Mutations in a nanobody modelled against a DUF2958 domain-containing protein

Target, a DUF2958 domain-containing protein from Flavobacteriaceae (possibly a single domain of it): MKLINDELTKRFKEVGRQNKNPLVIAKFFDPAGSATWYATEYDGETNICFGYVTGLAFDEWGSFSITELEAIKRPFGLTIERDIHFKEIPFNTLMNTNF

Starting nanobody (VHH): QVQLVESGGGLVQAGGSLRLSCAASGRTSDIDVIGWFRQAPGKEREIVGAIYLLFDRPYYADSVRGRVTISRDYAQNTVYLQMNSLKPEDTAVYYCAARTKVFLGSIRDPSNYDYWGQGTQVTVSS

In silico complex, binder last:
């Protein structure tokens, strides 16, 4: 699945670099596991995001490659997906709305 | 093909400050992260902090949070580690390291770093 479309690329550019309480613009997730990538910044030349990753060894901020995420193969032909229902939300607000 | 050179280590009294430098040369355009690690005698190498170069975002380990700051000089390809309120427990050899590929692995794991400096000794006297 293509994780970042032209609309998202434009939106990441509009928001630009972020500091305290960044806006989470996109969410990617492993449908066969618990990993979730919350993207706040994106560099279109390198296809690399900065964001917050949960559900792996550590919940932590970091860079992640969209190219590498799109290459991941999961059981039953599943791949990493973009949450198409996700609405932009400030990071601190997202973390305070536990399910 | 990346060379890293640390400087700025030395002897300092407890409560004092030091600024370490990591000068990078070679194929630096491939570097994703510059990390600072330290190793005390008899202990494993542990992360102190790091910076994601593309996004200019620092990370600090809990053991040093609030006492260190990472900054950079883009023109000189140099990353600095400013350490304040130093304690005898901070005594170690400090290394800078470079991660050249974006991985799904943790920034805290030394095995994810491809290039290492020679190290600089920091000694904090009580």

The site centred on target strands bearing E41, D43, I48, F50, E60 and S63, bordered by loop residues Q18 and F58 and helix residue L69. In the nanobody's CDR2, Y52, L54 and F55 packed around target I48 and F50, while R57 formed a salt bridge with target E41. In CDR3, V102 lay on the strands, L104 met target L69, and S106 and R108 engaged target F58 and E60.

All structures and binding outcomes here were computed, and none was measured. Numbering is sequential along each chain and follows no antibody scheme; residues belong to the nanobody unless labelled as the target's. Each step was compared with the parent sequence, the best design up to that point.

Step 1. Changing Y to F at position 52 (CDR2) and F to L at position 103 (CDR3) increased predicted affinity. Without the hydroxyl, residue 52 lost its hydrogen bond to the backbone of target W61 but still packed on target F50, G62 and S63. Residue 103 only grazed the target in either form. Elsewhere, R57 gained contact with target R17, and L104 with target I72. Neither mutation could be credited alone, and both entered the parent sequence.

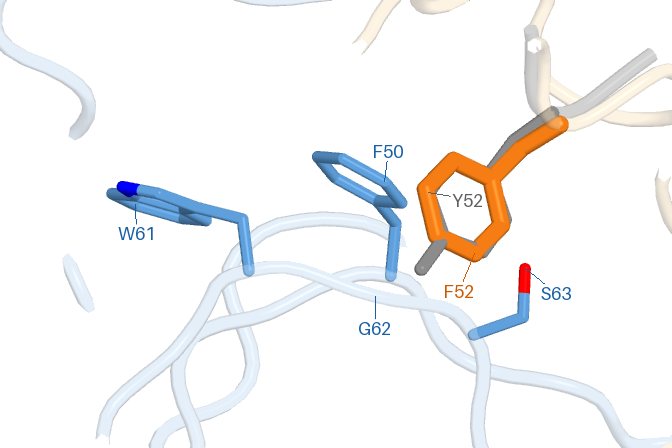
Y to F at position 52 with target F50, W61, G62 and S63; close-ups show old side chains in gray, new ones in orange and target residues in blue. Each close-up shows one of several predicted models, with close polar atoms joined by dashes; some don't hold up in repeat predictions, and the text doesn't count them.

Step 2. R to S at position 99 (CDR3) was predicted to be harmful. Arginine had only brushed target S63, and serine made no lasting contact. The new packing of R57 and L104 disappeared, hinting at an indirect effect on the pose. The mutation was dropped.

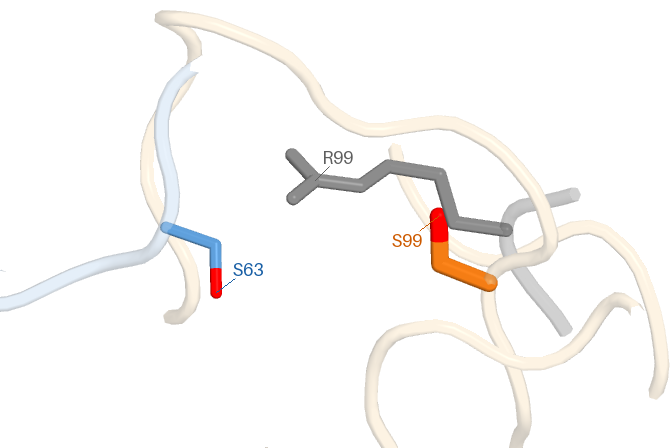
R to S at position 99, with target S63.

Step 3. With R to N at position 99, computed binding went down. Asparagine also failed to hold a target contact, and both R57 packing and an F55 backbone hydrogen bond to target R17 were lost. Any role for arginine again seemed indirect, and the parent sequence stood.

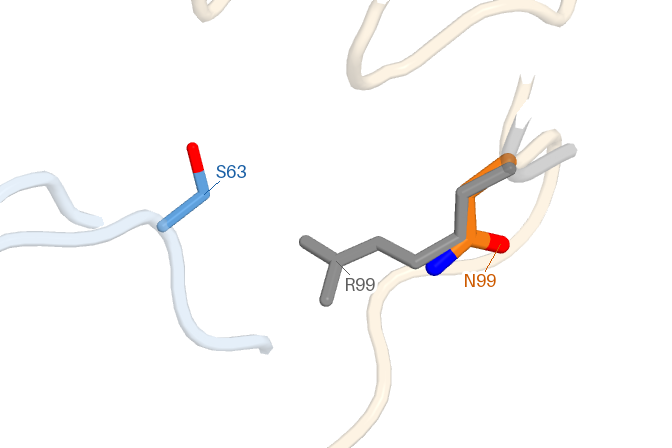
R to N at position 99, with target S63.

Step 4. V to P at position 102 (CDR3) had a positive predicted effect. Valine had packed on target I48, S63, F64 and S65, whereas proline scarcely reached target E68, on which L103 now packed. Contacts alone did not explain the gain; proline restricts the backbone and may have favored a loop shape that presented L103 well. This became the parent sequence.

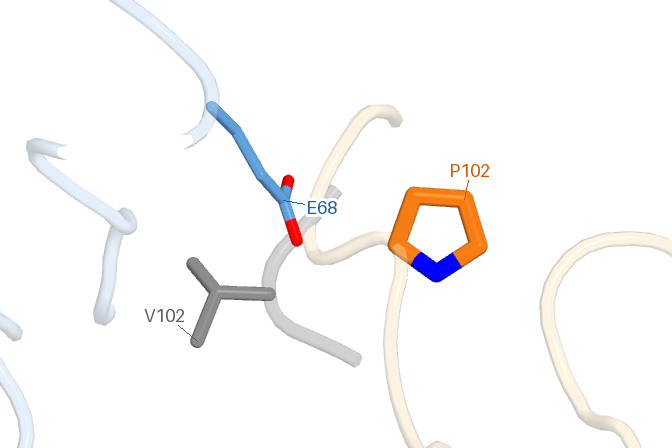
V to P at position 102 with target E68, the old binder laid onto the new pose.

Step 5. R to N at position 99, now alongside P102, left predicted affinity about the same. The faint contact with target S63 vanished, as did the F55 hydrogen bond to target R17 and L103 packing on target E68, but P102 settled onto target I48, S63 and F64. The value of R99 apparently depended on the surrounding loop. Arginine was retained.

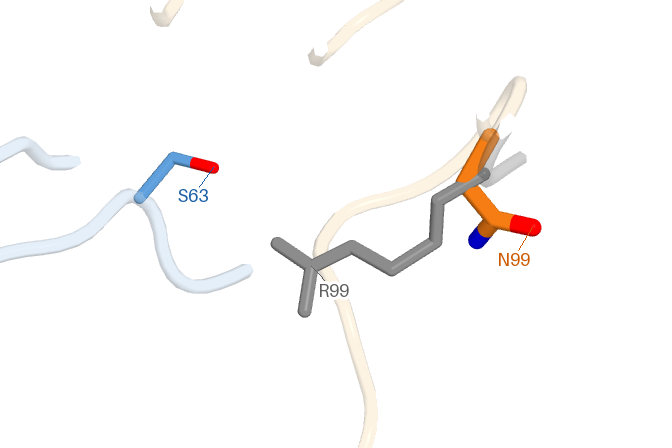
R to N at position 99, beside target S63.

Step 6. A design combining R to H at position 57 (CDR2) with S to W at position 106 (CDR3) was predicted to bind far worse. Histidine kept the contacts with target Q18 and F50, but offered target E41 a hydrogen bond in place of a salt bridge. Tryptophan spread over target V53, L56, A57, F58 and E60, yet lost serine's hydrogen bond to that glutamate. Either polar loss could have mattered, and neither mutation was kept.

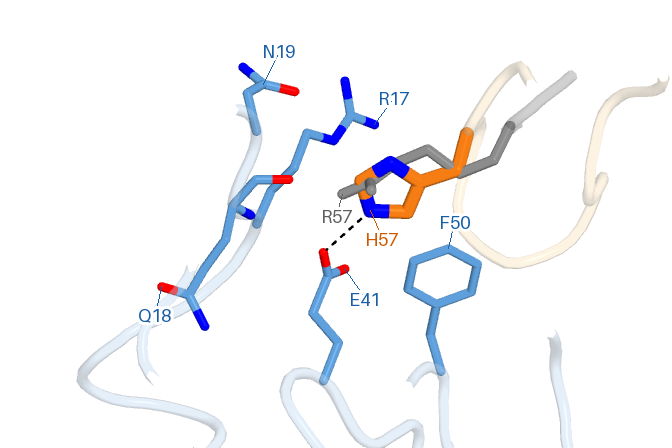
R to H at position 57, with target R17, Q18, N19, E41 and F50.

Step 7. Predicted affinity decreased with L to Y at position 54 (CDR2). Leucine had packed on target D43, T46 and I48; tyrosine kept the latter two, while F55 took over the contact with target D43. A compact aliphatic side chain probably fitted better than a long ring, and leucine stayed.

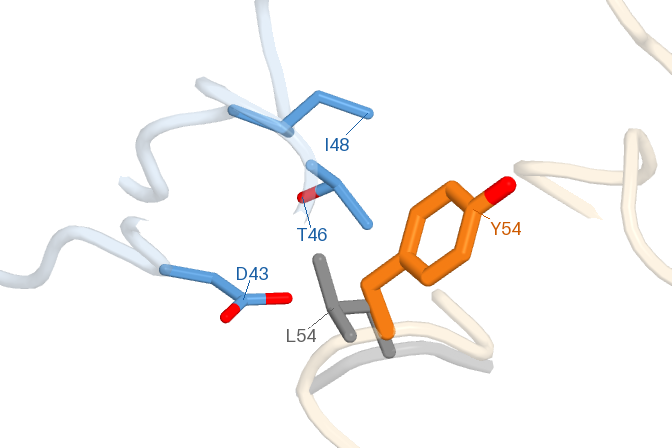
L to Y at position 54, with target D43, T46 and I48.

Step 8. F to V at position 55 (CDR2), together with L to Y at position 103, had a strongly negative predicted effect. Phenylalanine had covered target E41, I48, C49, F50 and S63; of these, valine reached only F50, although the backbone hydrogen bond to target R17 survived. Tyrosine gave up leucine's packing on target I48, F64, S65 and E68 and its backbone hydrogen bond to the last, leaving glancing contacts. With both positions stripped of packing, the cost could not be apportioned. The pair was discarded.

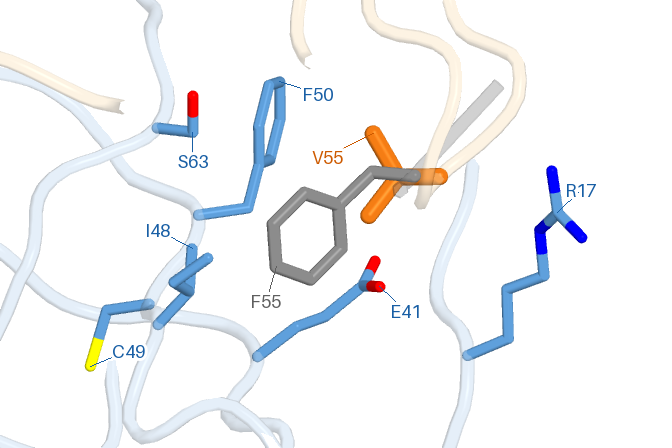
F to V at position 55, with target R17, E41, I48, C49, F50 and S63.

Step 9. Computed binding fell sharply with S to N at position 106. Asparagine still packed on target F58 but, like tryptophan, made no hydrogen bond to target E60; L103 also left target E68. Serine's short hydroxyl seemed well placed for the carboxylate of target E60, and it was retained.

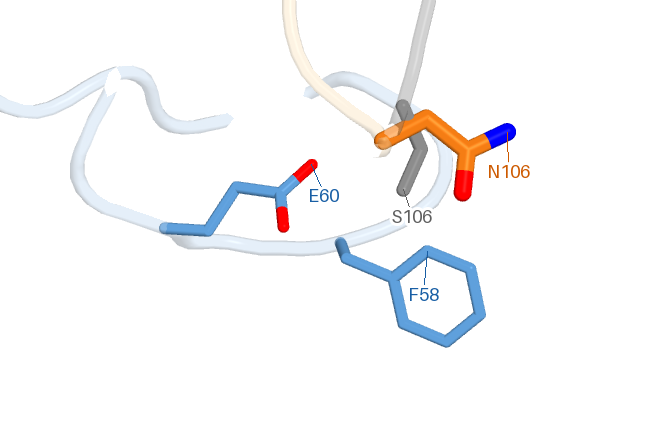
S to N at position 106, with target F58 and E60.

Step 10. R to D at position 57 was predicted to be very harmful. Packing on target F50 remained, but the hydrogen bond to the backbone of target Q18 was lost, and the salt bridge to target E41 became a pairing of negative charges. That probably outweighed any relief from removing a positive charge near target R17. The parent sequence was unchanged.

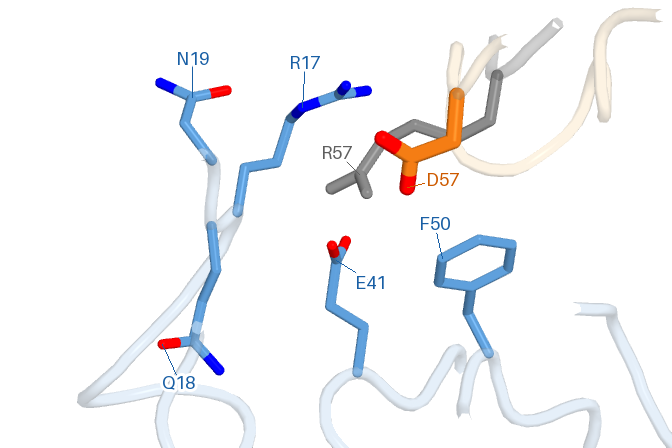
R to D at position 57, with target R17, Q18, N19, E41 and F50.

Step 11. I to R at position 107 (CDR3) greatly decreased predicted affinity. Isoleucine had hardly met target E60, whereas arginine packed on it, formed a salt bridge with it and hydrogen-bonded to the backbone of target W61. These gains did not explain the outcome. Burying a charge or disturbing the loop, where L103 lost contact with target E68, may have cost more than the new bonds returned. Isoleucine was kept.

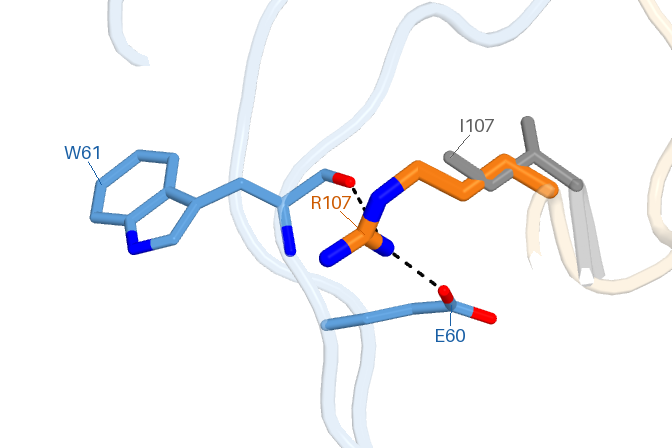
I to R at position 107, with target E60 and W61.

Step 12. With F to L at position 55, the nanobody was predicted to bind much worse. No reliable pose emerged, so leucine's contacts could not be assessed. As with valine, the likely shortcoming was the absence of a broad, flat ring to span target E41, I48, C49 and F50. Phenylalanine remained.

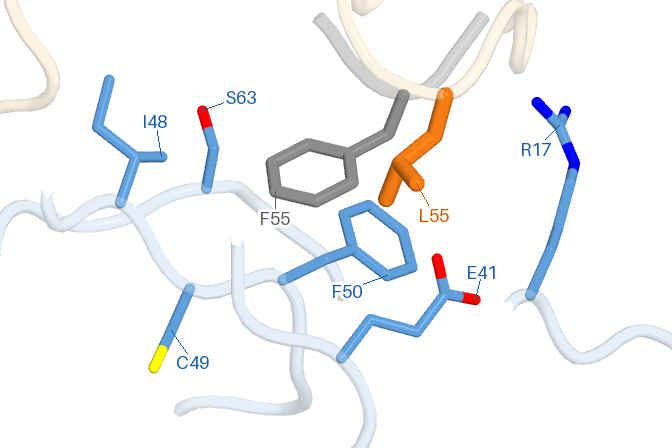
F to L at position 55, with target R17, E41, I48, C49, F50 and S63.

Step 13. Introducing R to L at position 57 and R to L at position 108 (CDR3) sent computed binding steeply down. The leucines still packed on target F50 and F58, respectively, but the salt bridges to target E41 and E60 and the hydrogen bond to target Q18 were gone. Step 10 made position 57 a plausible cause, though this pair could not establish that. Both were discarded.

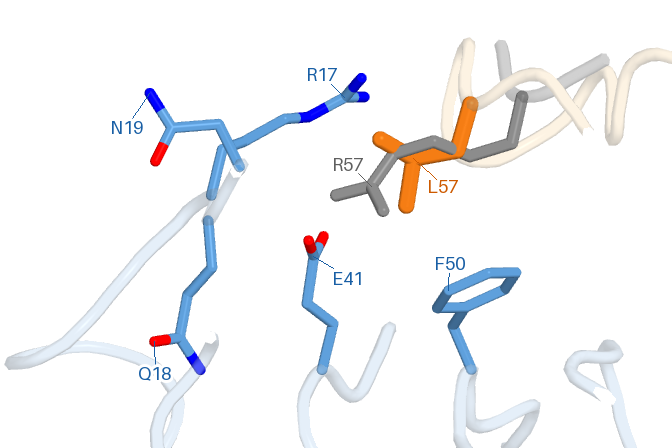
R to L at position 57, with target R17, Q18, N19, E41 and F50.

Step 14. The predicted effect of F to W at position 52 was negative. Tryptophan kept phenylalanine's packing, added target W61 and hydrogen-bonded to target S63. However, F55 lost its hydrogen bond to target R17 and L103 left target E68, suggesting that the larger ring shifted the pose. It was not carried forward.

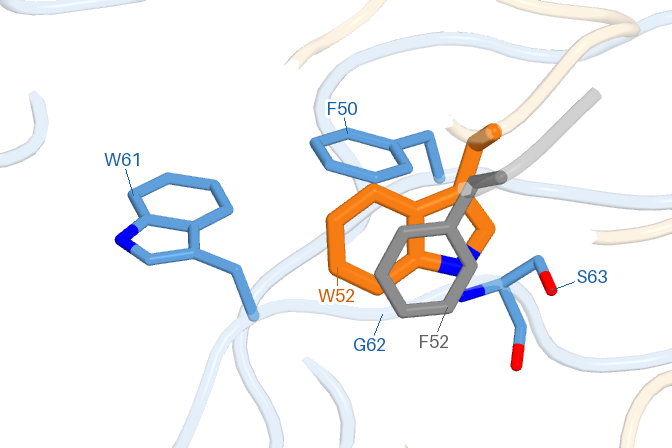
F to W at position 52, with target F50, W61, G62 and S63.

Step 15. R to I at position 108 was predicted to be harmless, with no clear gain. Packing on target F58 persisted, and as the salt bridge to target E60 disappeared, the I107 backbone formed a hydrogen bond to that residue. The bridge thus appeared replaceable. The parent sequence stayed as it was.

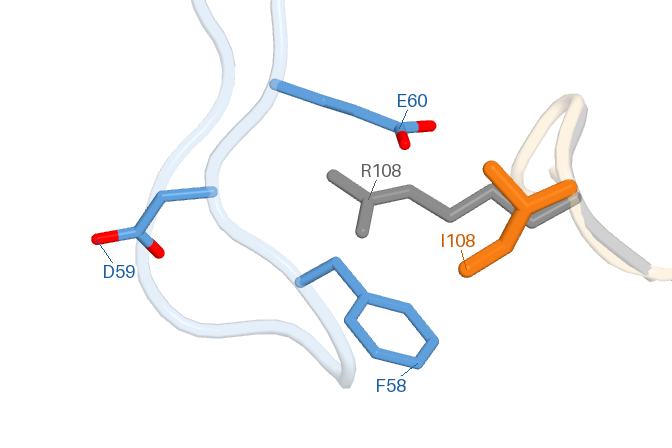
R to I at position 108, with target F58, D59 and E60.

Step 16. R to H at position 108 was predicted to be helpful. Histidine likewise packed on target F58 and gave up the salt bridge, with the I107 backbone again bonding to target E60; S106 no longer packed on target F58. Its ring may have suited the target's phenylalanine, although the contacts did not clearly explain its advantage over isoleucine. The mutation joined the parent sequence.

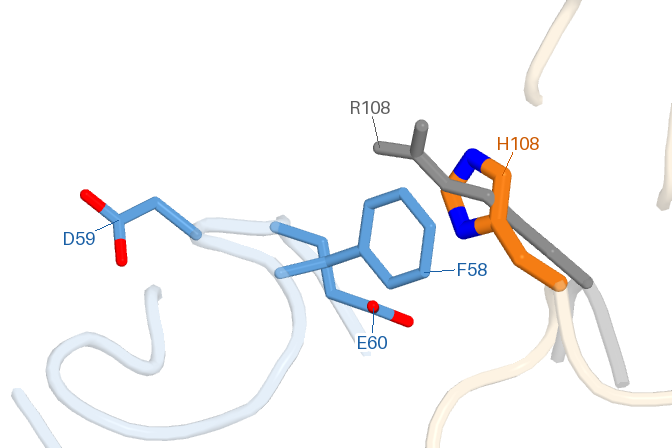
R to H at position 108, with target F58, D59 and E60.

Step 17. Computed binding was essentially unchanged by L to P at position 103. Proline lost leucine's packing and backbone hydrogen bond with target E68, but kept target I48 and added target S63, F64 and S65. Among its neighbours, R99 bonded to target S63, K101 met target I48 and P102 met target E68, while L104 left target I72. The loop seemed to exchange contacts for others of similar worth, and leucine was retained.

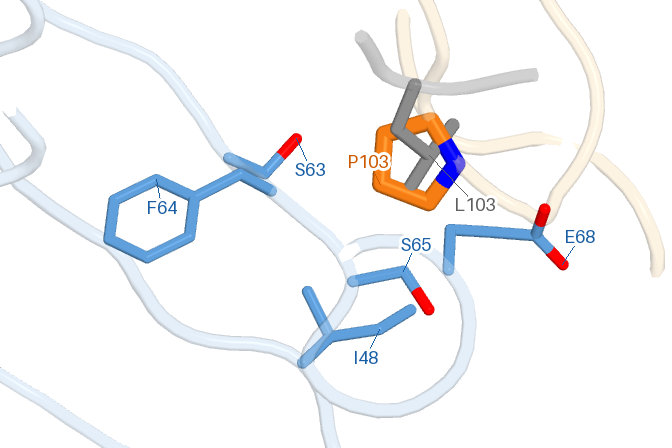
L to P at position 103, with target I48, S63, F64, S65 and E68.

Step 18. F to S at position 52 caused a large decrease in predicted affinity. Serine still touched target F50 but no longer packed on target G62 and S63. It hydrogen-bonded to target S63, while D32 in CDR1 lost its own bond there. Serine was probably too small for this surface, much as tryptophan seemed too large, and the mutation was dropped.

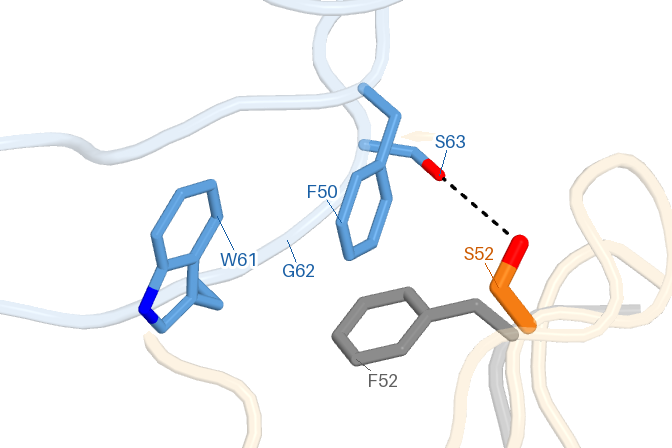
F to S at position 52, with target F50, W61, G62 and S63.

The best design was that of step 16, carrying F52, P102, L103 and H108. It was predicted to bind far better than the starting nanobody, with a confidently modelled interface.

Final nanobody: QVQLVESGGGLVQAGGSLRLSCAASGRTSDIDVIGWFRQAPGKEREIVGAIFLLFDRPYYADSVRGRVTISRDYAQNTVYLQMNSLKPEDTAVYYCAARTKPLLGSIHDPSNYDYWGQGTQVTVSS

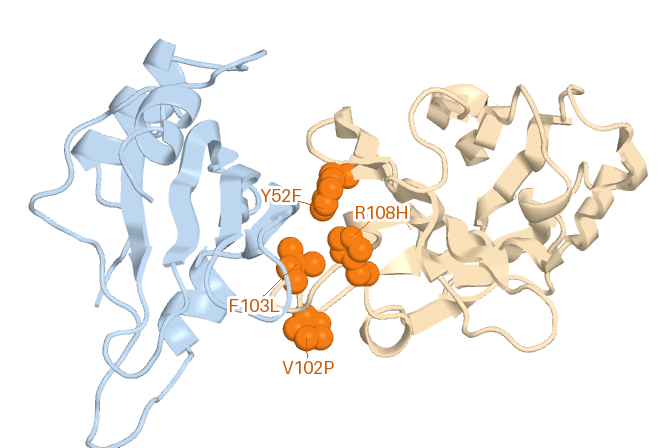
The final complex, with the target in pale blue, the nanobody in pale orange and side chains that differ from the start as orange spheres.

For this target, the predictions favored a CDR2 with closely fitted hydrophobic side chains: phenylalanine at 52 over target F50, G62 and S63, leucine at 54 against target D43 and I48, and phenylalanine at 55 across target E41 and I48 to F50. Beside them, they favored arginine at 57, pairing with target E41 and bonding to the backbone of target Q18. In CDR3, they favored proline at 102, leucine or proline at 103, serine at 106 to hydrogen-bond with target E60, and histidine at 108 against target F58. L104, which packed on target E68, L69 and I72, was never varied.

The predictions argued against smaller side chains at 52 and 55, bulkier ones at 52, 54 and 106, a negative charge at 57 and arginine at 107. Extra contacts did not ensure higher predicted affinity, and salt bridges differed in value: every design lacking the one to target E41 fared far worse, whereas the one to target E60 was dispensable.